Scientist: The target is Coenzyme Q-binding protein COQ10 START domain-containing protein.

Target sequence: MHRHVVTKVLPYTPDQLFELVGDVDAYPKFVPWITGMRTWNGRVDGAVSTVDAEAQVGFSFLREKFATRVRRDKDARSIDVSLLYGPFKRLNNGWRFMPEGDATRVEFVIEFAFKSALLDAMLAANVDRAAGKLIACFEARAQQLHGA

Starting minibinder: DDEDFREFMRALREIGAAFRILMAINDGEGYEEYRAMFERVFREEYRAFVERRKRRHGRGASEDEEEAVEELFEEFFERR

Predicted starting complex, target first:
């Protein structure tokens, strides 16, 4: 099991970033490689909401599709994502949004354990960059919505 | 052995899917370099499977298994 943590401090509130990252239906509007999203089984239980989401990602003829269960905890300001179906079985990720002064420390955690050690190494060498690209999409969107 | 082959094929599908997703995130930048790298990972996993079969059973992959692997490689790494 490999656990990777990527962090970045962004000049928005924890609530602003929690709501932005948790709104998975909006992702195709501003995440260039997410070409589709559909959701179902939305449920709310107090501060916790869950939804199942199928994302389509792509570039040209290269396409993948996978579905996740997204758990959003407004009290903890946390988002936890687990796979329902798709090409991977042992990959989970999560988001935490923690106050840091007048800004927010965004923490993205991804855990994986592939059978191939070579694939594990390849992903470990690329995961920080990939996560950085995703976080940059959220930063750009937050600027559009909340503009400093 | 059927379970072993199914788990091996799942590992290969993970490699191919990882390639596709990484290319999507990178907007195709470095396509030829990443394709070569992921192809190498795919082929090394296949070589390792064949060697494991030889150690366990004295023989490598069957003709049907070889064909299935080749079809999967074409699915992920050859343009259509």
């Amino acid at each position: 099991m490999h656990r990777h943590v990527v962090t970045k401090v962004l000049p928005y509130t924890p609530d602003q970033l929690f709501e932005l990252v948790g709104d998975v239906d909006a992702y195709p509007k501003f995440v260039p490689w997410i070409t589709g999203m559909r959701t179902w089984n939305g449920r709310v239980d107090g501060a916790v909401s869950t939804v199942d989401a199928e994302a389509q990602v792509g570039f040209s003829f290269l396409r993948e599709k996978f579905a996740t269960r997204v758990r959003r905890d407004k009290d903890a300001r946390s988002i936890d994502v687990s796979l329902l179906y798709g090409p991977f079985k042992r990959l989970n990720n999560g988001w935490r949004f923690m106050p840091e002064g007048d800004a927010t420390r965004v923490e993205f955690v991804i855990e994986f354990a592939f059978k191939s050690a070579l694939l594990d190494a390849m992903l470990a060498a690329n995961v920080d960059r990939a996560a950085g690209k995703l976080i940059a999409c959220f930063e750009a969107r937050a600027q559009q919505l909340h503009g400093a | 052995d059927d379970e072993d082959f199914r788990e091996f094929m799942r590992a290969l599908r993970e490699i191919g899917a990882a390639f596709r997703i990484l290319m999507a995130i990178n907007d195709g930048e470095g396509y030829e370099e990443y394709r070569a790298m992921f192809e190498r990972v795919f082929r090394e996993e296949y070589r390792a499977f064949v060697e494991r079969r030889k150690r366990r059973h004295g023989r490598g992959a069957s003709e049907d298994e070889e064909e299935a692997v080749e079809e999967l490689f074409e699915e992920f790494f050859e343009r259509r």

Colleague: Every structure and binding outcome here is computed, not measured.

Scientist: The first candidate is p.Asp27Leu. This binder loop aspartate only grazes the target's Phe59. Would the mutation help or hurt?

Colleague: It is predicted to help, and becomes the working design. Leucine rests against the target's Pro32 and Phe59, nonpolar rings that probably suit it better than a carboxylate.

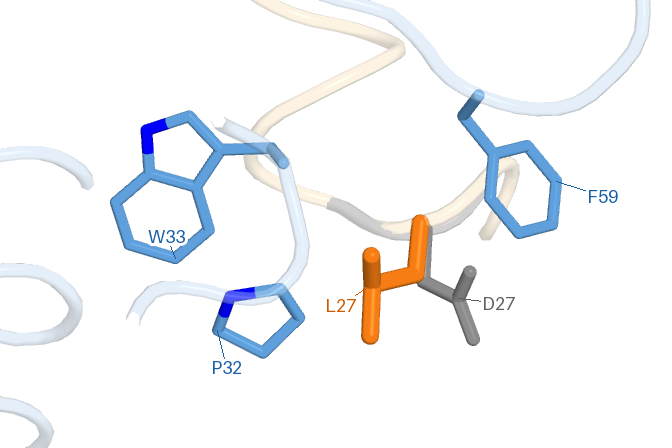
p.Asp27Leu beside target Pro32, Trp33 and Phe59, with the old side chain gray, the new one orange and target residues blue. Throughout, dashed lines are the polar contacts of just the one model drawn; the description keeps to bonds found in a majority of the models.

Scientist: Ala48, in the binder's second helix, has no lasting target contact. Would binding be better or worse after p.Ala48Arg?

Colleague: Neither, it should be similar, so the working design stays. Arginine reaches the target's Leu118, but that contact apparently adds little.

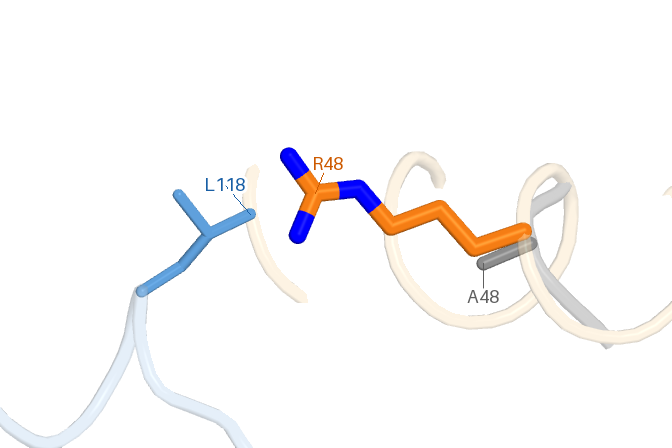
p.Ala48Arg with target Leu118.

Scientist: In the binder's first helix, Ala18 touches target Phe88 and Leu119; in the second, Tyr31 touches Phe61 and Leu62. What is expected of p.Ala18Leu/p.Tyr31Trp?

Colleague: Likely impaired binding, so we leave it. Trp31 keeps the same partners, while Leu18 meets the target's Pro87, Phe88 and Phe114, and nearby contacts rearrange. Extra bulk may displace the first helix, though either mutation could be responsible.

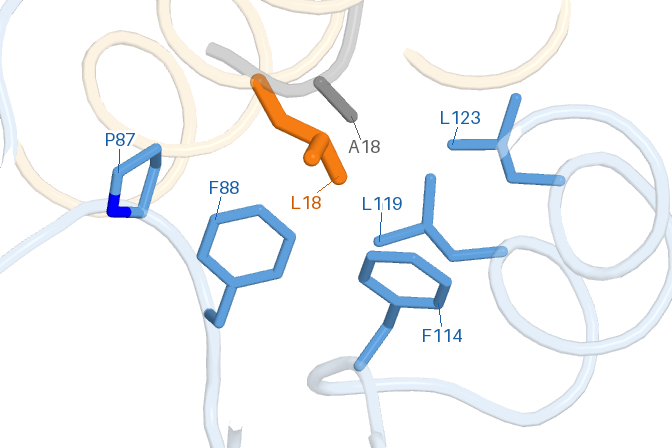
p.Ala18Leu among target Pro87, Phe88, Phe114, Leu119 and Leu123.

Scientist: Binder Glu14 lies against target Phe88 and Phe114 and hydrogen-bonds to Lys115's backbone. Met23 touches Leu62, Leu27 touches Pro32 and Phe59, and Phe38 touches Met122 and Leu123. Is p.Glu14Ala/p.Met23Leu/p.Leu27Ile/p.Phe38Tyr bad news?

Colleague: Yes, predicted binding suffers badly. Leu23 keeps its partner, but Ala14 reaches only the target's Pro87, Ile27 only Phe59, and Tyr38 nothing consistently. Losing both the hydrogen bond and nonpolar packing probably explains why this candidate is dropped.

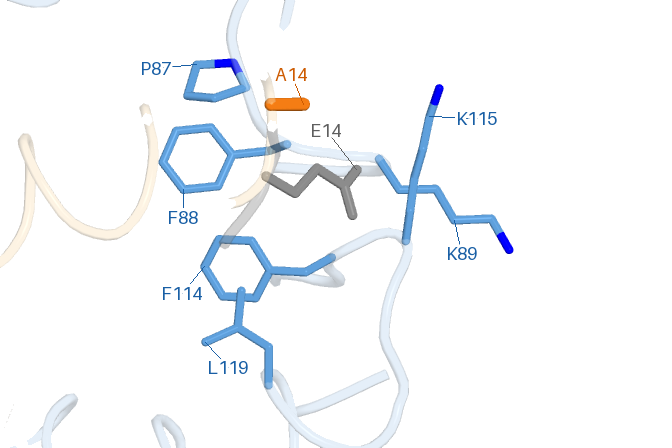
p.Glu14Ala near target Pro87, Phe88, Phe114 and Lys115.

Scientist: Besides Glu14, consider binder Ile21, against target Glu64, Phe66 and Phe88; Gly28, brushing Phe59; and Glu45, hydrogen-bonded to Ser116. Does p.Glu14Asp/p.Ile21Leu/p.Gly28Ile/p.Glu45Ala retain, exceed or fall short of the working design's binding?

Colleague: It is predicted to fall far short. Leu21 sits against the target's Val57 and Phe88, and Ile28 against Phe59 and Leu62. However, Asp14 and Ala45 lose their hydrogen bonds, and those shortened side chains plausibly cost more than the new packing returns.

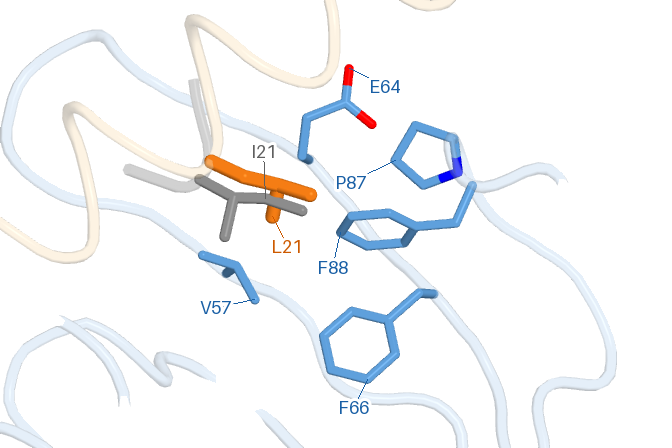
p.Ile21Leu among target Val57, Glu64, Phe66 and Phe88.

Scientist: Binder Phe19 skims target Leu62, Arg20 forms a salt bridge with Glu64, Ala24 sits against Gly58, and Tyr34 hydrogen-bonds to Asn126 and Arg129. How would you categorise p.Phe19Arg/p.Arg20Leu/p.Ala24Glu/p.Tyr34Thr?

Colleague: Strongly affinity-reducing, in the prediction. No reliable bound arrangement emerges, so the new contacts are unknown. Removing the salt bridge and putting a charge where a methyl group fitted are possible causes.

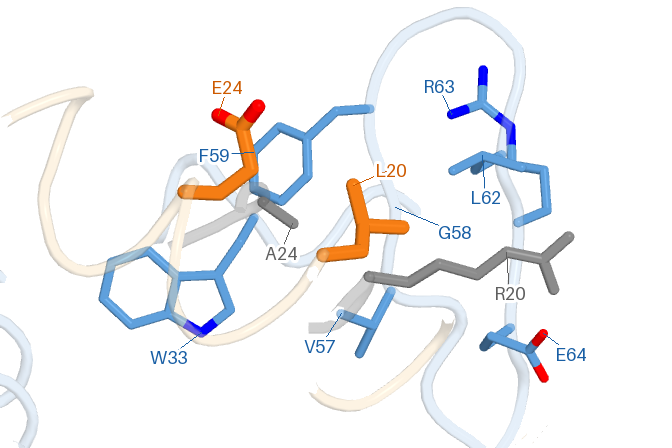
p.Arg20Leu and p.Ala24Glu near target Gly58, Phe59, Leu62 and Glu64.

Scientist: Glu44, in the binder's second helix, leans on target Leu118. Would p.Glu44Met help or hurt?

Colleague: It is expected to hurt a great deal, so Glu44 stays. Methionine makes no lasting target contact despite being more hydrophobic, and contacts shift along the first helix. These changes don't readily explain so large a loss.

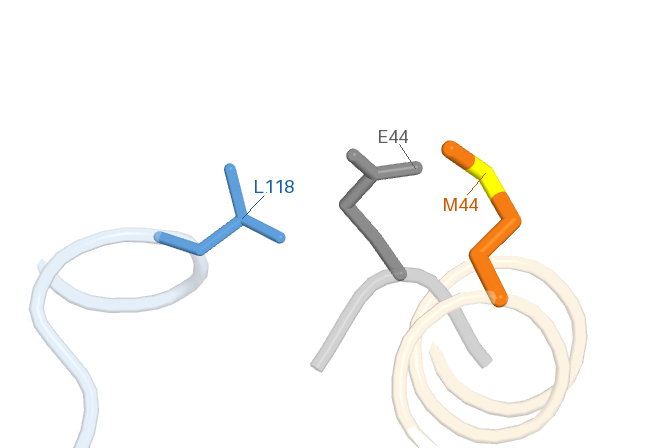
p.Glu44Met with target Leu118.

Scientist: Binder Arg10 lies against target Lys89, positive beside positive, and Glu14 still meets Phe88, Phe114 and Lys115's backbone. Better or worse after p.Arg10Glu/p.Glu14Gln?

Colleague: Better, by the prediction, and this becomes the working design. Glu10 rests against the target's Lys115. Gln14 keeps the backbone hydrogen bond and nestles among Pro87, Phe88, Phe114 and Lys115. Relieving repulsion and placing a neutral amide beside aromatic rings could both contribute.

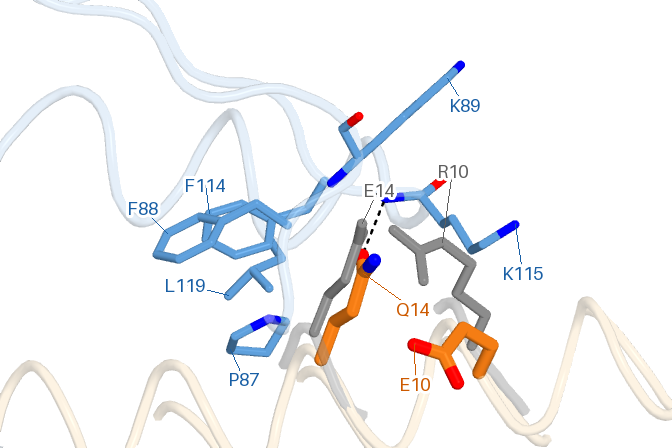
p.Arg10Glu and p.Glu14Gln near target Phe88, Lys89, Phe114 and Lys115.

Scientist: What is the expected outcome of p.Gln14Glu alone, replacing the amide in that same pocket?

Colleague: Likely impaired relative to the working design, so Gln14 stays. Glutamate hydrogen-bonds to the target's backbone at Lys89 and Lys115 but loses Pro87. This isolates a benefit of glutamine, probably because partly burying a charge costs more than burying an amide.

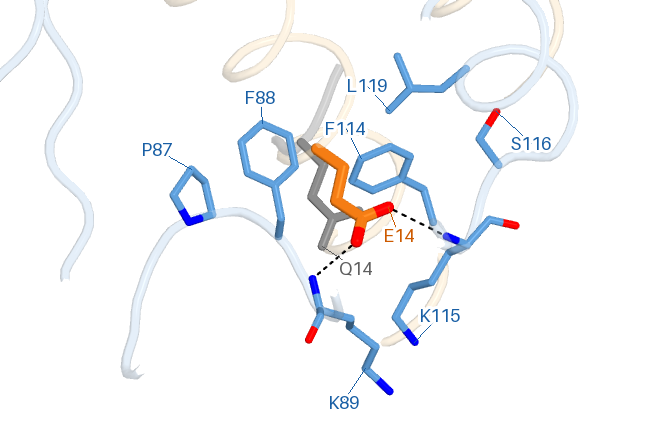
p.Gln14Glu among target Pro87, Phe88, Lys89, Phe114 and Lys115.

Scientist: Binder Ile25 touches target Trp33 and Ala130, and Leu27 now covers Pro32, Trp33 and Phe59. Tyr34 hydrogen-bonds to Asn126, and Phe38 meets Leu119, Met122 and Leu123. Is p.Ile25Val/p.Leu27Asn/p.Tyr34Phe/p.Phe38Ile bad news?

Colleague: No, the prediction is neutral, and the working design stands. Val25 keeps its partners, and its backbone hydrogen-bonds to the target's Lys133. Phe34 still touches Asn126, Asn27 keeps only Phe59, and Ile38 just grazes Leu119. Gains may offset losses.

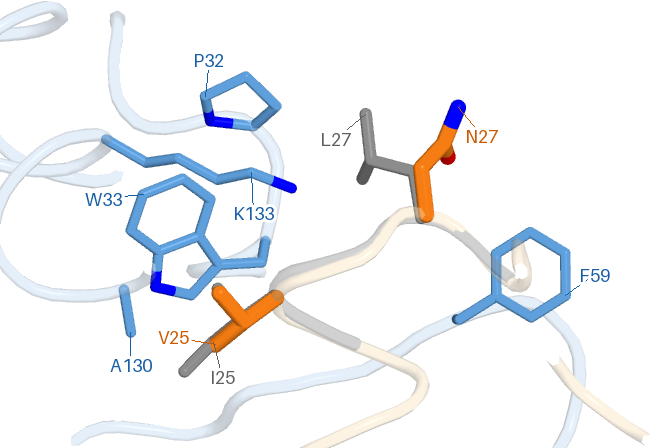
p.Ile25Val and p.Leu27Asn near target Pro32, Trp33, Phe59, Ala130 and Lys133.

Scientist: Binder Ala18 now sits against target Phe114 and Leu119, with Leu27 on its three rings. Does p.Ala18Gly/p.Leu27His retain, exceed or fall short of current binding?

Colleague: It should fall far short. Gly18 only brushes the target's Leu123, and His27 keeps just Phe59. Glycine removes packing and tends to destabilise helices, which makes it a suspect, though the pair isn't separated.

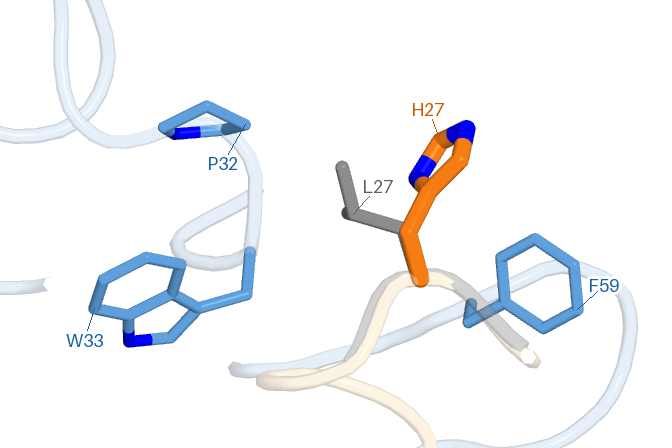
p.Leu27His beside target Pro32, Trp33 and Phe59.

Scientist: Binder Leu22 touches target Asn126, while Arg79, in the tail, has no stable partner. Which category fits p.Leu22Met/p.Arg79Pro?

Colleague: Predicted affinity-neutral, so neither is kept. Met22 lightly meets the target's Leu123 and Asn126, and Pro79 stays unengaged. Both positions seem to have some latitude.

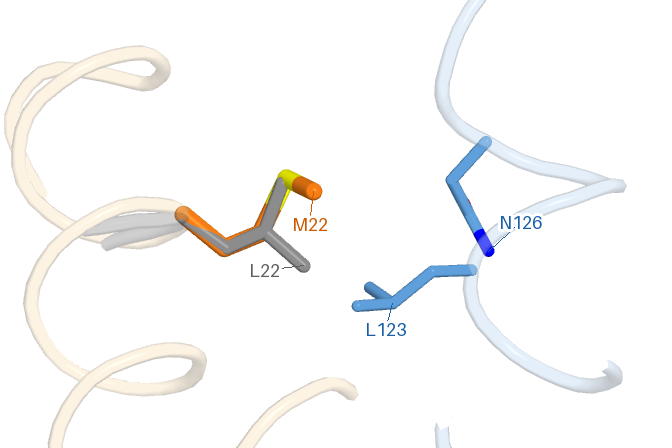
p.Leu22Met near target Leu123 and Asn126.

Scientist: Binder Ala11 touches target Lys115, while Glu39, Ala48 and Glu78 have no lasting target contacts. Would p.Ala11Ile/p.Glu39Arg/p.Ala48Arg/p.Glu78Pro help or hurt?

Colleague: It is predicted to help, and all four enter the working design. Ile11 lies along the target's Lys115, Arg48 reaches Leu118, and Pro78 meets Phe61; Arg39 has no partner. Added packing around the edges may explain the gain, but no mutation earns individual credit, and Arg48 alone was neutral earlier.

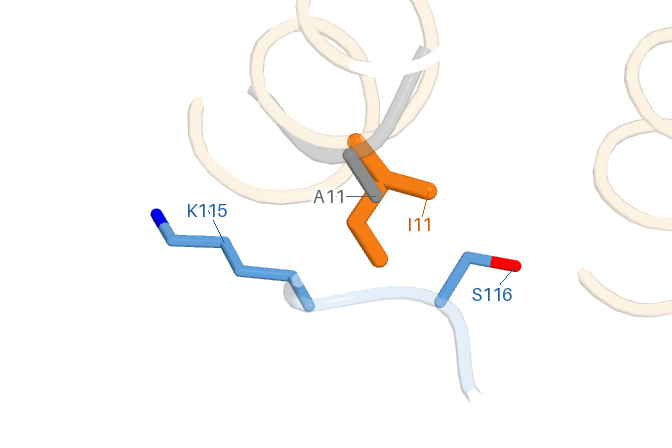
p.Ala11Ile beside target Lys115 and Ser116.

Scientist: Binder Ala18 meets target Phe114 and Leu119, Tyr31 meets Phe61, Phe38 meets Leu119, Met122 and Leu123, and Glu44 meets Leu118. Better or worse after p.Ala18Phe/p.Tyr31Phe/p.Phe38Trp/p.Glu44Ser?

Colleague: Much worse, the prediction says. Phe18 reaches the target's Phe88, Phe114, Leu123 and Val127, but binder Gln14 loses its hydrogen bond to Lys115. Phe31 keeps its partner, Trp38 loses Leu123, and Ser44 loses Leu118. The larger rings may disturb the fit.

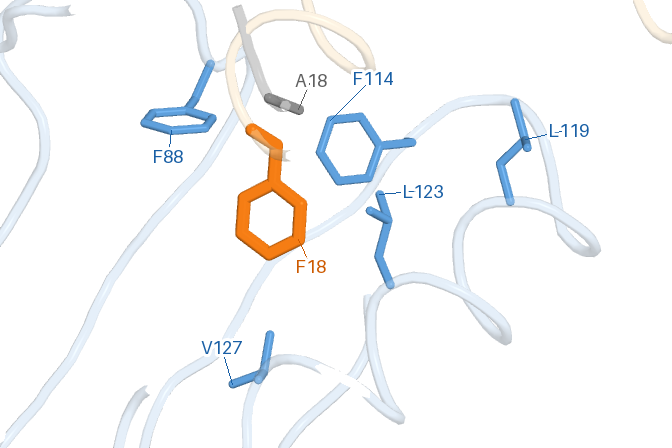
p.Ala18Phe among target Phe88, Phe114, Leu119, Leu123 and Val127.

Scientist: Along with Ala18, take binder Ile25, on target Trp33 and Ala130; Glu45, hydrogen-bonded to Ser116 and touching Leu118; and Pro78, on Phe61. What is expected of p.Ala18Gln/p.Ile25Lys/p.Glu45Lys/p.Pro78Gln?

Colleague: Likely severe impairment, with no dependable binding pose. Polar side chains at nonpolar sites and the charge reversal at binder position 45 are plausible causes.

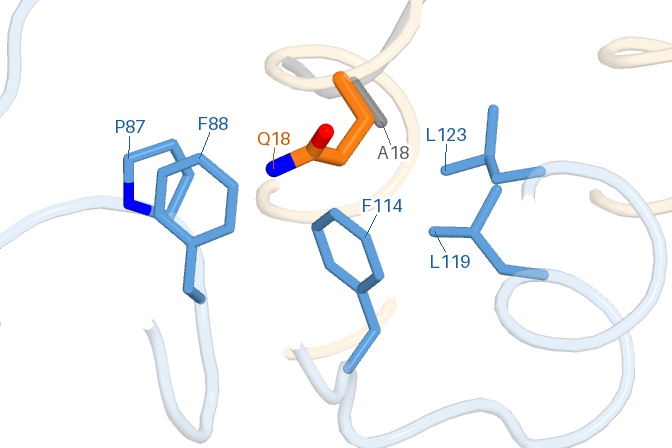
p.Ala18Gln overlaid on the working design's pose, near target Phe88, Phe114, Leu119 and Leu123.

Scientist: Is p.Glu45Met alone bad news, at that same site by target Ser116 and Leu118?

Colleague: Yes, predicted binding drops sharply, so Glu45 stays. Methionine touches the target's Ser116 without the hydrogen bond, and binder Gln14 loses Phe88, Phe114 and its bond to Lys115. Glu45 may therefore help position both helices.

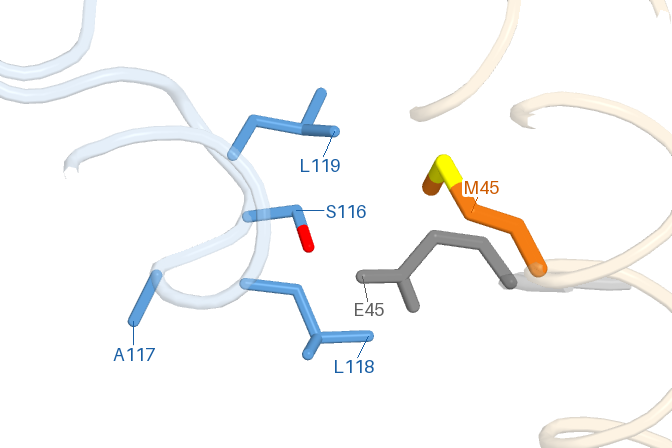
p.Glu45Met near target Ser116, Ala117, Leu118 and Leu119.

Scientist: Binder Glu3 has no regular partner, Gln14 occupies the pocket by target Phe88 and Phe114, Leu27 covers Pro32, Trp33 and Phe59, and Arg48 touches Leu118. Does p.Glu3Pro/p.Gln14Glu/p.Leu27Gly/p.Arg48Leu retain, exceed or fall short of current binding?

Colleague: It is predicted to fall far short. Glu14 merely grazes the target's Pro87, Gly27 hardly reaches Phe59, and neither Pro3 nor Leu48 engages. Weakened packing at both ends of the first helix probably contributes.

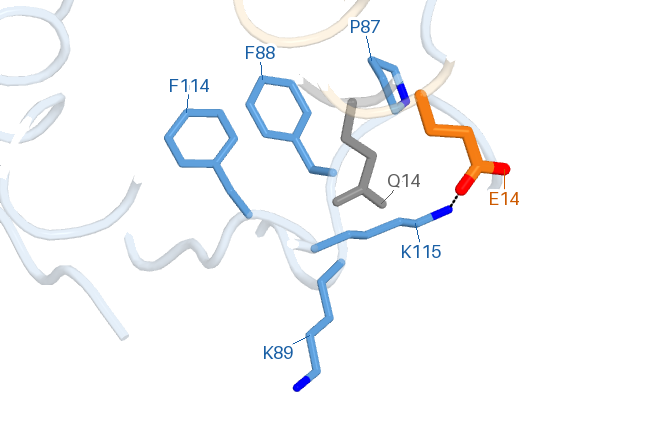
p.Gln14Glu near target Pro87, Phe88, Phe114 and Lys115.

Scientist: Which design is best overall?

Colleague: The working design, p.Arg10Glu/p.Ala11Ile/p.Glu14Gln/p.Asp27Leu/p.Glu39Arg/p.Ala48Arg/p.Glu78Pro. It is predicted to bind far better than the start, with a confidently modelled interface.

Final sequence: DDEDFREFMEILRQIGAAFRILMAINLGEGYEEYRAMFRRVFREEYRRFVERRKRRHGRGASEDEEEAVEELFEEFFPRR

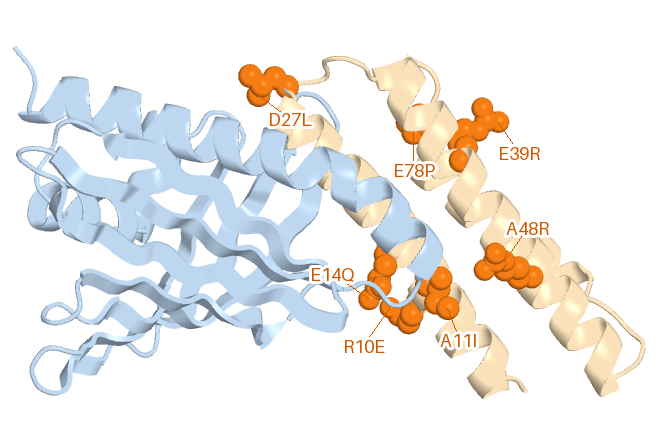
The final complex, with the target pale blue, the binder pale orange and side chains that differ from the start as orange spheres.

Scientist: What does this target want from a binder?

Colleague: The predictions favor two helices with nonpolar packing and well-placed polar anchors. The clearest preferences are neutral Gln14 by the target's Phe88, Phe114 and Lys115 backbone; Leu27 over Pro32, Trp33 and Phe59, though asparagine is tolerated in one combination; and Glu44 and Glu45 beside Leu118 and Ser116.

Less directly, they favor a small Ala18, since every candidate changing it fares worse, always alongside other mutations. Binder Arg20 pairs with target Glu64, Ile21 and Ile25 cover Phe88 and Trp33, and Phe38 and Val41 meet the helix bearing Leu119 and Met122. Binder positions 22, 34 and 38 appear to allow some nonpolar substitutions.

They argue against charged or shortened side chains at binder position 14, bulk or glycine at 18, and methionine in place of either glutamate at 44 and 45, and possibly against a positive charge facing the target's Lys89.